# Mutants of a minibinder against a DUF2321 domain-containing protein

## The target and its site

The target was a DUF2321 domain-containing protein from Gammaproteobacteria, and the sequence used may be one domain of it.

Target sequence: MGHYDIQQVCLNGHQVTANYSSSPEFTRDFCATCGEKTITRCPSCNHHIPGEYQVSGAFYVGTTDTPEYCEHCGAAFP

The binder was a minibinder of 84 residues.

Starting design: MLKKLKLIEKAKRINEKYEDIFKKKAKKSPKKIFVFVAEDFKKVEKIAKELGLESEIFDFEDGIQAMLFFDEDNPMVVFFEKEN

Structure prediction before any mutation:
């Protein structure tokens, strides 16, 4: 079974990284696009925002969308 | 490094061409098929054993093969170079 990394987004909805755990060098406290604070967890239920889907032994080839809604509680992201 | 980048580029081109076919073979017409590359068939075989999913293998030009894994939630295709 595969698993998800963590996605970091800013409060204006810009994706900072989809590889928060696997590539911490790309994380930022503030968005490079707009300067807003970044998050890694749903503000409503505090569960991590899912990042890149990963399978041991293979390398993901694609993009990871920033979700509009939390998969755990259904709240809309800002 | 350079060999991996070339495989990634080939996998992207093949997936663009055949994505509709992969989606038709996957259950429940998925919105997205997760695309991966692996070093060789042995890596893909190990993934297949660990996942235990139904799968189908495809042959493409340029020595590329792919294995499509049929998962209801996360269907995926893994591209790799064909062994001689």
């Amino acid at each position: 079974m595969g698993h998800y990394d963590i996605q970091q987004v800013c409060l204006n909805g810009h994706q900072v990284t989809a590889n928060y755990s696997s590539s911490p060098e790309f994380t930022r406290d503030f968005c490079a696009t707009c300067g807003e604070k970044t998050i890694t967890r749903c503000p409503s239920c505090n569960h991590h925002i899912p990042g890149e889907y990963q399978v041991s032994g293979a390398f993901y080839v694609g993009t990871t969308d920033t979700p509009e809604y939390c998969e755990h509680c259904g709240a809309a992201f800002p | 490094m350079l060999k991996k980048l070339k495989l990634i580029e080939k996998a992207k081109r093949i997936n663009e061409k055949y994505e509709d076919i992969f989606k038709k073979k996957a259950k429940k017409s998925p919105k997205k098929i997760f695309v991966f590359v692996a070093e060789d068939f042995k890596k893909v075989e190990k993934i297949a054993k660990e996942l235990g999913l139904e799968s189908e293998i495809f042959d493409f030009e340029d020595g590329i093969q792919a294995m499509l894994f049929f998962d209801e939630d996360n269907p995926m295709v893994v591209f790799f170079e064909k062994e001689n």

The complexes described here were modelled, and whether each substitution helped or hurt binding was likewise a computed prediction, not tested by experiment.

The site on the target combined strand residues (Y4, Y53, Q54, A58, F59 and Y60) with loop residues (M1, V55, S56, G57 and V61 to T64). It was therefore largely aromatic and aliphatic, with a small, glycine-containing turn at G57. In the starting model, strand 1 of the binder lay along this surface. Binder residues V35 and V37 formed backbone hydrogen bonds with target V61 and F59, while F34 and F36 covered the target's aromatic residues. Helix 1 contributed I8 and K12, helix 2 contributed I47 and L51, and K32, N74 and M76 added contacts around the edge.

## A38P

The substitution replaced a small alanine at the end of binder strand 1 with proline. With A38P, binding was predicted to come out far weaker than for the starting design, which remained the best design so far. A38 had made only slight contact with target G57, and the mutant gave no reliable placement on the target. Proline restricts the backbone, which may have disturbed the strand at this point.

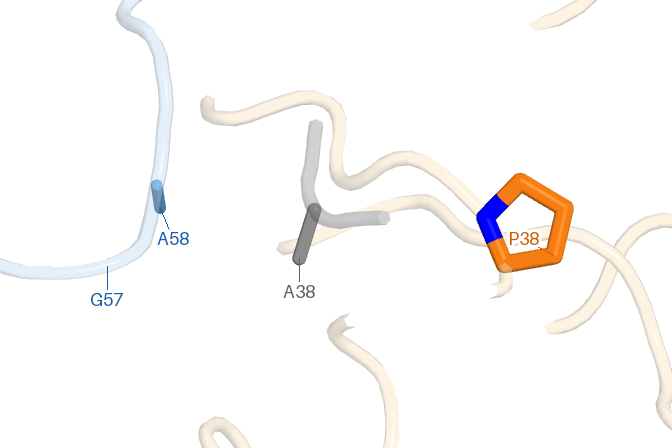
A38P, with the old side chain in gray, the new one in orange and target residues G57 and A58 in blue, the variant being laid onto the earlier design's pose. Here and below, any dashes link polar atoms that lie close in one sampled model; a bond that most other predictions lack is treated as absent in the text.

## V35P/I47M

This mutant changed V35, in the middle of binder strand 1, and I47, on helix 2. From what the model said, V35P/I47M likely enhanced binding, and it became the best design so far. V35 had touched target V61 and shared a backbone hydrogen bond with it. P35 kept that bond and also reached Y60 and G62. On helix 2, I47 had touched V55 and G57, whereas M47 contacted M1 and S56. Binder residues E39 and D40 gained backbone hydrogen bonds with G57, and E39 also met F59, although V37 lost its contact there. The wider nonpolar contact of P35 may have helped, but the two substitutions were not separated.

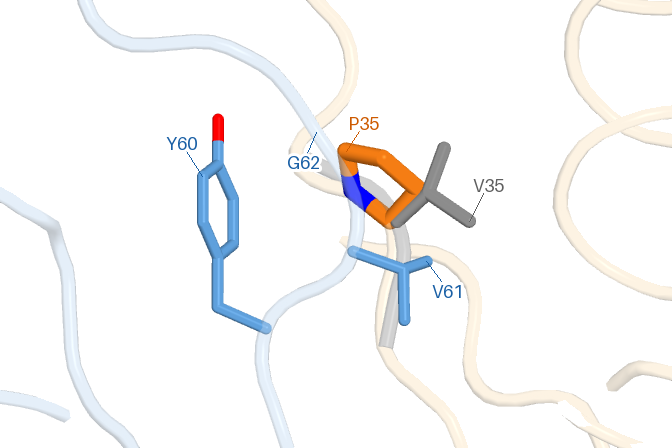
V35P beside target residues Y60, V61 and G62.

## M47F

Here the new methionine on helix 2 became phenylalanine. The interaction between the target and the M47F variant was predicted to suffer, so V35P/I47M was retained. M47 had touched target M1 and S56, and F47 kept only M1. The backbone hydrogen bonds from binder E39 and D40 to G57 disappeared, as did the contact between E39 and F59. The rigid aromatic ring probably fitted this small-residue region less well than the flexible methionine.

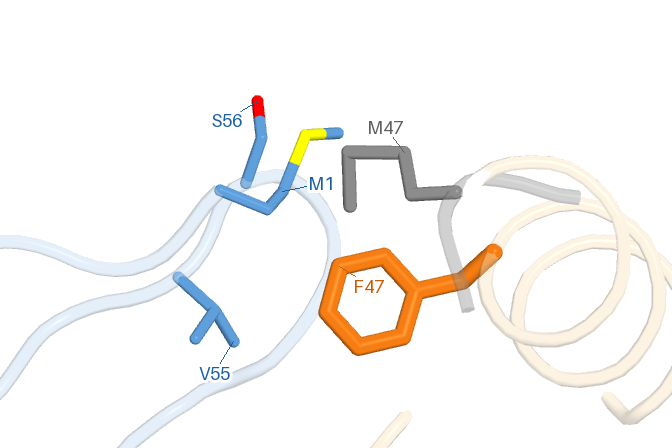
M47F beside target residues M1, V55 and S56.

## L51M

L51 sat further along helix 2, against the target's M1. Against the target, the L51M form was predicted to perform on a par with the best design so far, which was left unchanged. Leucine and methionine both touched M1. The two side chains are nonpolar and similar in size, which probably explains why the exchange made little difference.

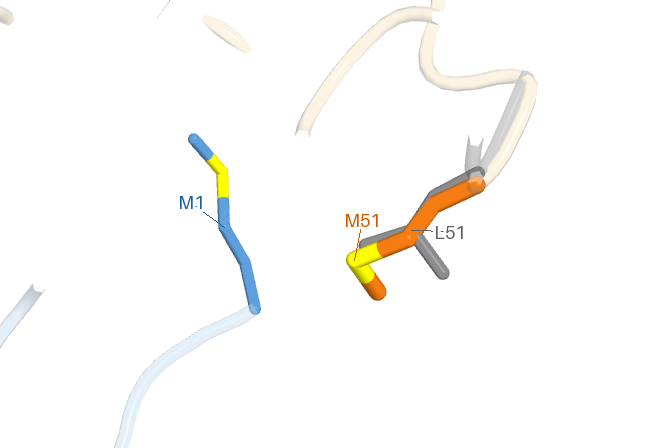
L51M beside target residue M1.

## F34S/V37A

Two strand 1 residues were cut down together. With F34S/V37A, binding was predicted to come out far weaker than for the best design so far, and the mutant was not carried forward. F34 had covered Y53 and Y60 of the target, while V37 had touched V61 and shared a backbone hydrogen bond with F59. No dependable arrangement of the mutant on the target emerged. Both substitutions removed nonpolar bulk from a nonpolar surface, a likely reason for the loss, though their shares could not be told apart.

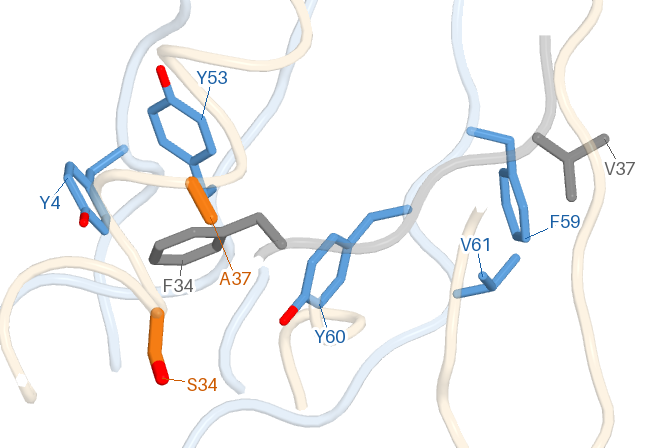
F34S and V37A beside target residues Y4, Y53, F59, Y60 and V61, the variant being laid onto the earlier design's pose.

## K12S

On helix 1, K12 had rested against target V61. From what the model said, K12S likely had no effect on binding, and the best design so far stood. The shorter serine made only a slight contact with V61. The long lysine chain was apparently not needed here, perhaps because V61 offers nothing to pair with its charge.

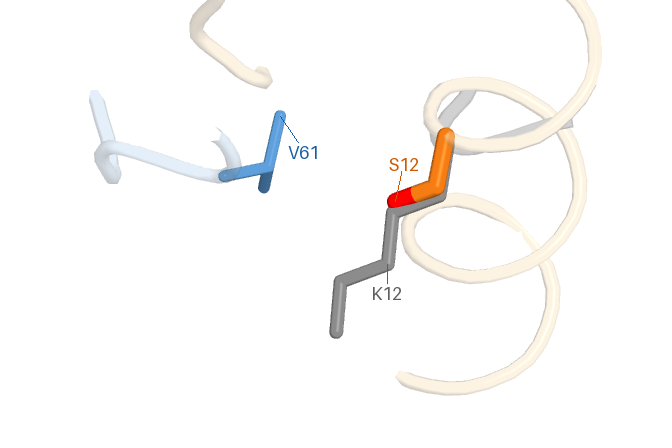
K12S beside target residue V61.

## F36H/A38I

This mutant changed F36, the most widely connected residue of strand 1, together with A38. The interaction between the target and the F36H/A38I variant was predicted to suffer severely, and the substitutions were dropped. F36 had touched Y53, Q54, V55, A58, F59 and Y60 of the target, while A38 had made slight contact with G57 and A58. The model could not settle the mutant on the site. Histidine is more polar than phenylalanine and so probably suited this surface less, but the bulkier I38 may have contributed.

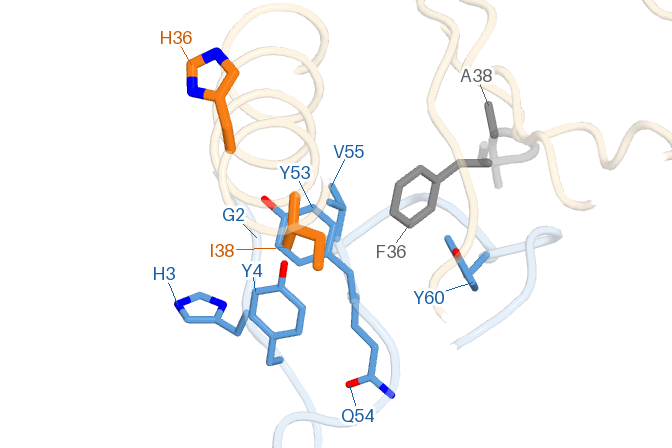
F36H and A38I beside target residues G2, H3, Y4, Y53, Q54, V55 and Y60, the variant being laid onto the earlier design's pose.

## N74H

N74 lay in a binder loop, hydrogen-bonded to target Y4 and touching Y53. Against the target, the N74H form was predicted to perform on a par with the best design so far, which was kept. H74 preserved the hydrogen bond and the Y53 contact and added contact with Y4, while binder L53 lost its contact with M1. Both side chains are polar and can form hydrogen bonds, which probably made them interchangeable here.

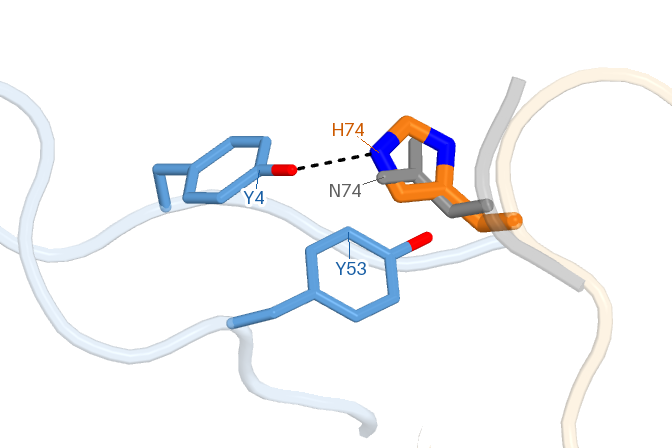
N74H beside target residues Y4 and Y53.

## F34H/F36L

Both strand 1 phenylalanines were replaced at once. With F34H/F36L, binding was predicted to come out far weaker than for the best design so far, which stayed in place. The originals had shared contacts with target Y53 and Y60, and F36 had extended to Q54, V55, A58 and F59. Their replacements left no trustworthy placement. The loss of two aromatic rings beside an aromatic surface is a plausible cause, with neither substitution isolated.

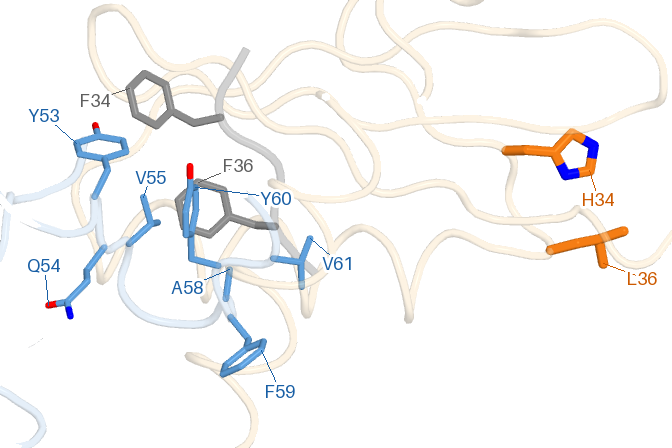
F34H and F36L beside target residues Y53, Q54, V55, A58, F59, Y60 and V61, the variant being laid onto the earlier design's pose.

## K32F

K32, in the loop before strand 1, had formed hydrogen bonds to target Y60 and to the backbone of T63. From what the model said, K32F likely had no effect on binding, and K32 was retained. F32 only grazed Y60 and T63, and binder L53 lost its contact with M1. The lost hydrogen bonds would suggest a penalty, so the contacts did not explain the even result.

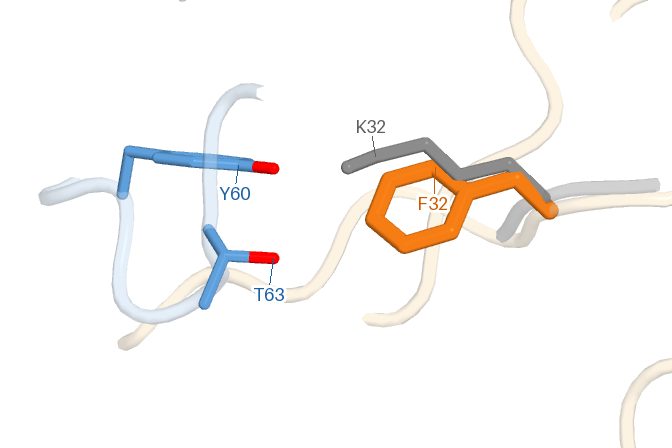
K32F beside target residues Y60 and T63.

## F80W

F80 sat on strand 4 of the binder, without lasting contact with the target. The interaction between the target and the F80W variant was predicted to benefit, and W80 was carried forward in a new best design so far. Tryptophan made no lasting target contact either, so the interface did not account for the gain. An effect within the binder itself is possible, but the contacts neither showed nor excluded it.

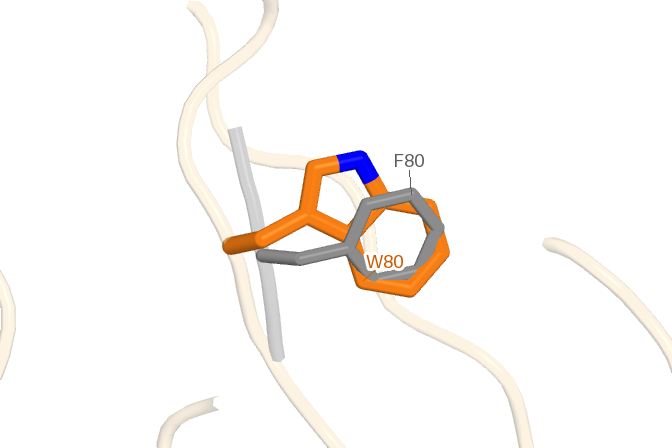
F80W, with no target residue close enough to be drawn.

## F34Y/A38G

The strand 1 pair F34 and A38 was changed in this mutant. Against the target, the F34Y/A38G form was predicted to perform far worse than the best design so far, which was kept. Y34 still covered target Y53 and Y60 and even gained a hydrogen bond to Y4, while G38 retained slight contact with G57. However, the backbone hydrogen bonds from binder E39 and D40 to G57 were lost, along with the contact between E39 and A58. Glycine's flexibility may have loosened this stretch, though F34Y could also have contributed.

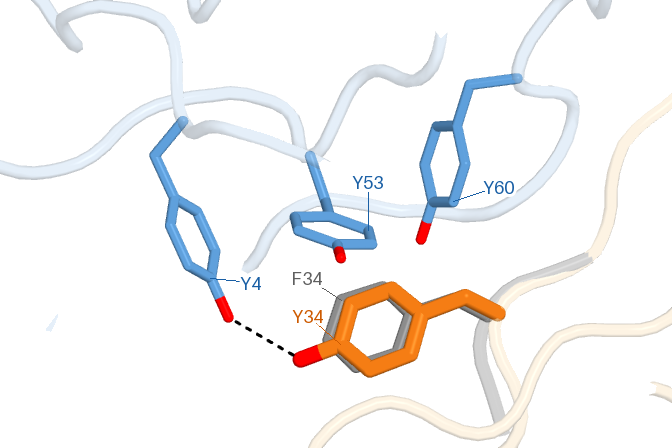
F34Y beside target residues Y4, Y53 and Y60.

## F36M/K43E

This mutant paired a strand 1 substitution with a charge reversal on helix 2. With F36M/K43E, binding was predicted to come out far weaker than for the best design so far, and neither substitution was kept. M36 held most of the contacts of F36 but lost Q54. K43 had touched target S56, whereas E43 touched G57. M47 gained A58, but E39 lost its backbone hydrogen bond with G57 and its contacts with A58 and F59. The missing aromatic ring and the reversed charge are both possible causes.

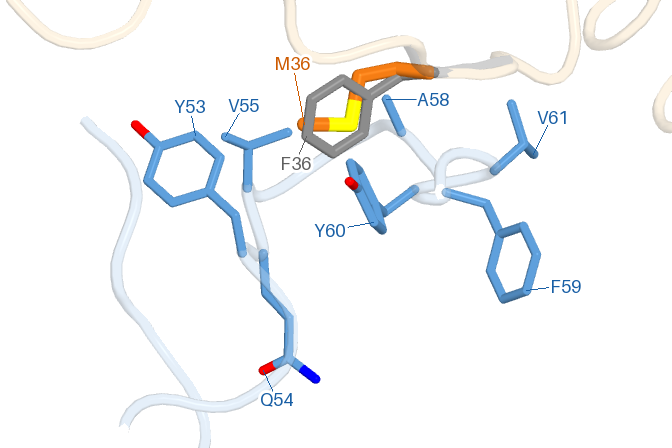
F36M beside target residues Y53, Q54, V55, A58, F59, Y60 and V61.

## F36Y/F41H

F36 was changed again, now with F41, a helix 2 residue that had only brushed target G57. From what the model said, F36Y/F41H likely diminished binding by a large margin, and F36 and F41 were retained. Y36 kept the ring and most contacts, lost Q54 and gained a hydrogen bond to the backbone of Y53. H41 made no lasting contact, and E39 lost its backbone hydrogen bond with G57 and its contacts with A58 and F59. The added hydroxyl may have suited this nonpolar patch poorly, but F41H was not tested apart from it.

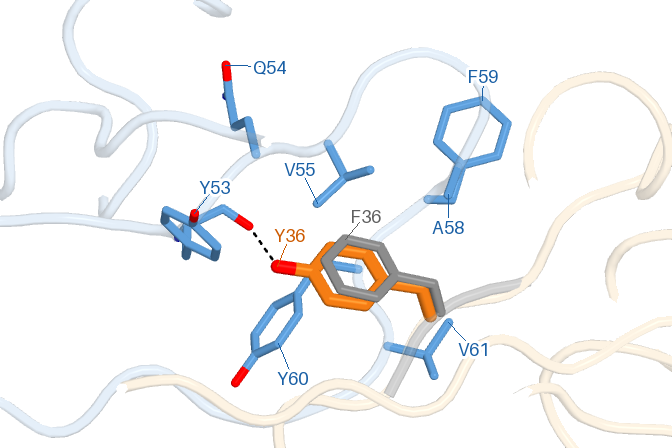
F36Y beside target residues Y53, Q54, V55, A58, F59, Y60 and V61.

## D71N

D71 lay in a binder loop, in slight contact with target M1 and Y53. The interaction between the target and the D71N variant was predicted to suffer, so D71 was kept. N71 only grazed M1. Elsewhere V37 gained F59, M47 gained A58 and M76 gained Y53, but E39 lost its backbone hydrogen bond with G57 and its contacts with A58 and F59. The substitution removed a negative charge, which may have mattered, although so slight a contact left the cause uncertain.

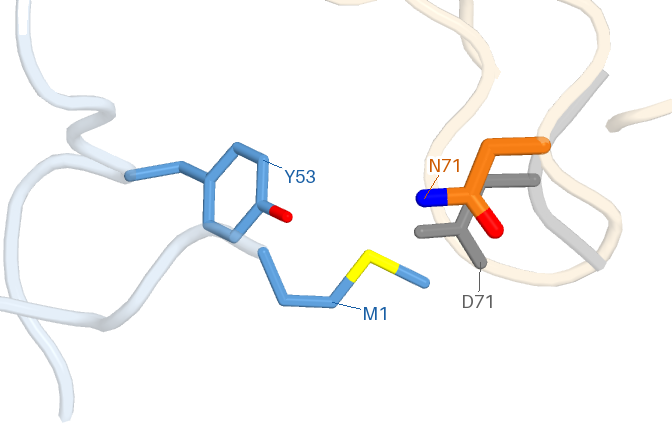
D71N beside target residues M1 and Y53.

## M1Q/I21E

These substitutions fell at the start of the binder chain and on helix 1, both away from the interface. Against the target, the M1Q/I21E form was predicted to perform better than the best design so far, and it took that place. Neither the binder's original M1 and I21 nor the new Q1 and E21 held any lasting target contact. The interface thus offered no explanation, and the gain could not be assigned to either substitution.

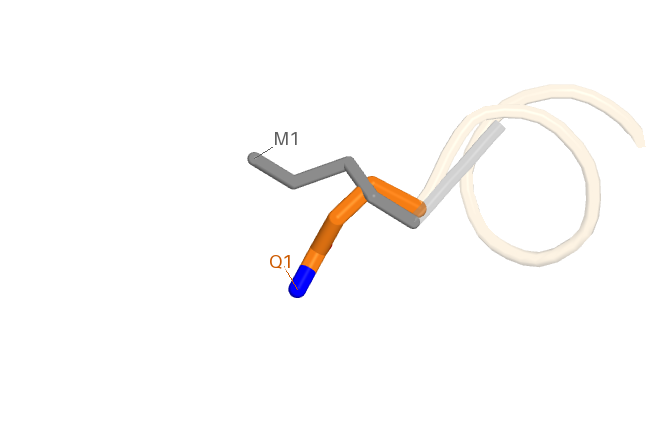
M1Q, with no target residue close enough to be drawn.

## A38V/A48Q

Two alanines were enlarged, one on strand 1 and one on helix 2. With A38V/A48Q, binding was predicted to come out weaker than for the best design so far, which was retained. V38 made firmer contact with target A58, but Q48 lost the contact that A48 had made with M1. M47 gained A58 and M76 gained Y53, while E39 again lost its backbone hydrogen bond with G57 and its contacts with A58 and F59. Extra bulk near the small residues G57 and A58 may have been unwelcome, but A48Q was not ruled out.

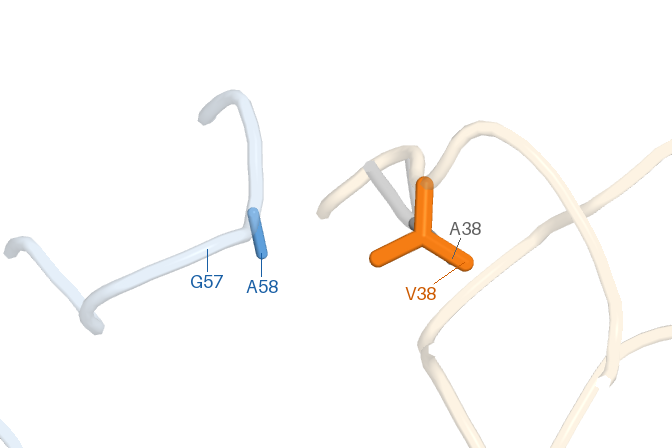
A38V beside target residues G57 and A58.

## V44S/A48Y

Both substitutions lay on helix 2, where V44 had touched target M1 and G57 and A48 had touched M1. From what the model said, V44S/A48Y likely diminished binding, and the mutant was set aside. S44 formed a hydrogen bond to the backbone of G57, and Y48 kept M1 and bonded to the backbone of S56. Binder L53 also gained M1. Against this, E39 and D40 lost their backbone hydrogen bonds with G57, and E39 lost A58. The new side-chain bonds apparently did not compensate for these losses.

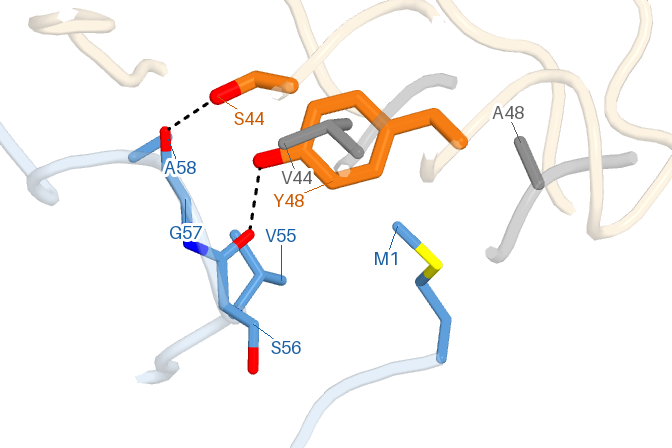
V44S and A48Y beside target residues M1, V55, S56, G57 and A58.

## L51M, revisited

The leucine-to-methionine exchange was repeated in the M1Q/I21E background. The interaction between the target and the L51M variant was predicted to be unaffected, and L51 stayed. Both side chains touched target M1, and V37 gained a contact with F59. As before, the similar size and nonpolar character of the two residues probably explain the result.

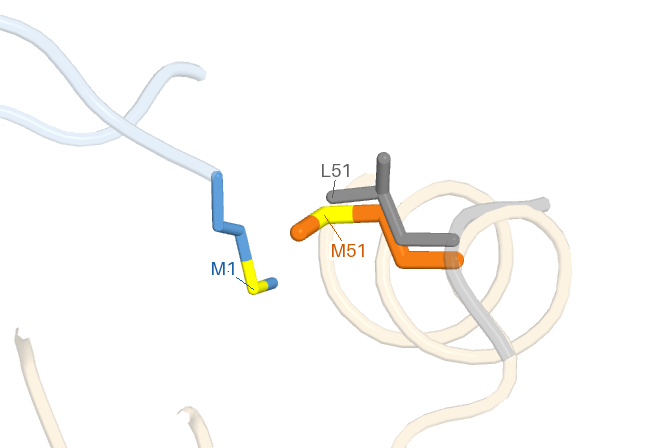
L51M beside target residue M1.

## The final design

The best design overall was the M1Q/I21E mutant, which also carried V35P, I47M and F80W. Its binding was predicted to be far stronger than that of the starting design, and its modelled interface was well defined.

Final design: QLKKLKLIEKAKRINEKYEDEFKKKAKKSPKKIFPFVAEDFKKVEKMAKELGLESEIFDFEDGIQAMLFFDEDNPMVVFWEKEN

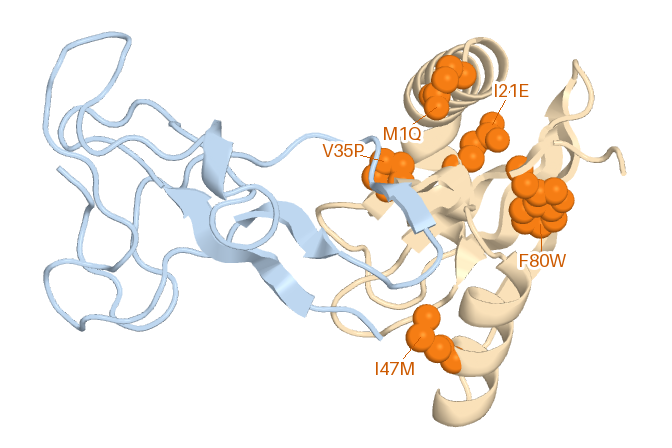
The whole final complex, with the target in pale blue, the binder in pale orange and the side chains that differ from the starting design as orange spheres.

## What this target wants from a binder

The predictions favor a binder whose first strand pairs with the target around F59 to V61 and presents phenylalanine at positions 34 and 36. Every mutant altered at either position was predicted to be far worse. Because a second substitution was always present, the need for phenylalanine itself is likely rather than shown. Proline at 35 appeared in the best design, but its benefit was never separated from that of I47M.

Position 38, near target G57 and A58, is best left as alanine. Proline alone was strongly unfavorable there, while isoleucine, glycine and valine appeared only in losing pairs. On helix 2, the predictions favor methionine over phenylalanine at 47 and a nonpolar residue at 51, where leucine and methionine served equally well against M1. Small nonpolar residues at 44 and 48 remain the safer choice, though their replacements were tested only in pairs.

The backbone hydrogen bond between binder E39 and target G57 deserves particular care. It was lost in every weaker mutant that still had a modelled interface, and kept in every mutant that matched the best design so far. It may be a cause of good binding or only a sign of a well-seated strand.

The edge was more tolerant: K12S, K32F and N74H changed little, although D71N was unfavorable. Finally, F80W and M1Q/I21E were predicted to help without touching the target, so positions outside the interface also merit attention, even where the contacts cannot say why.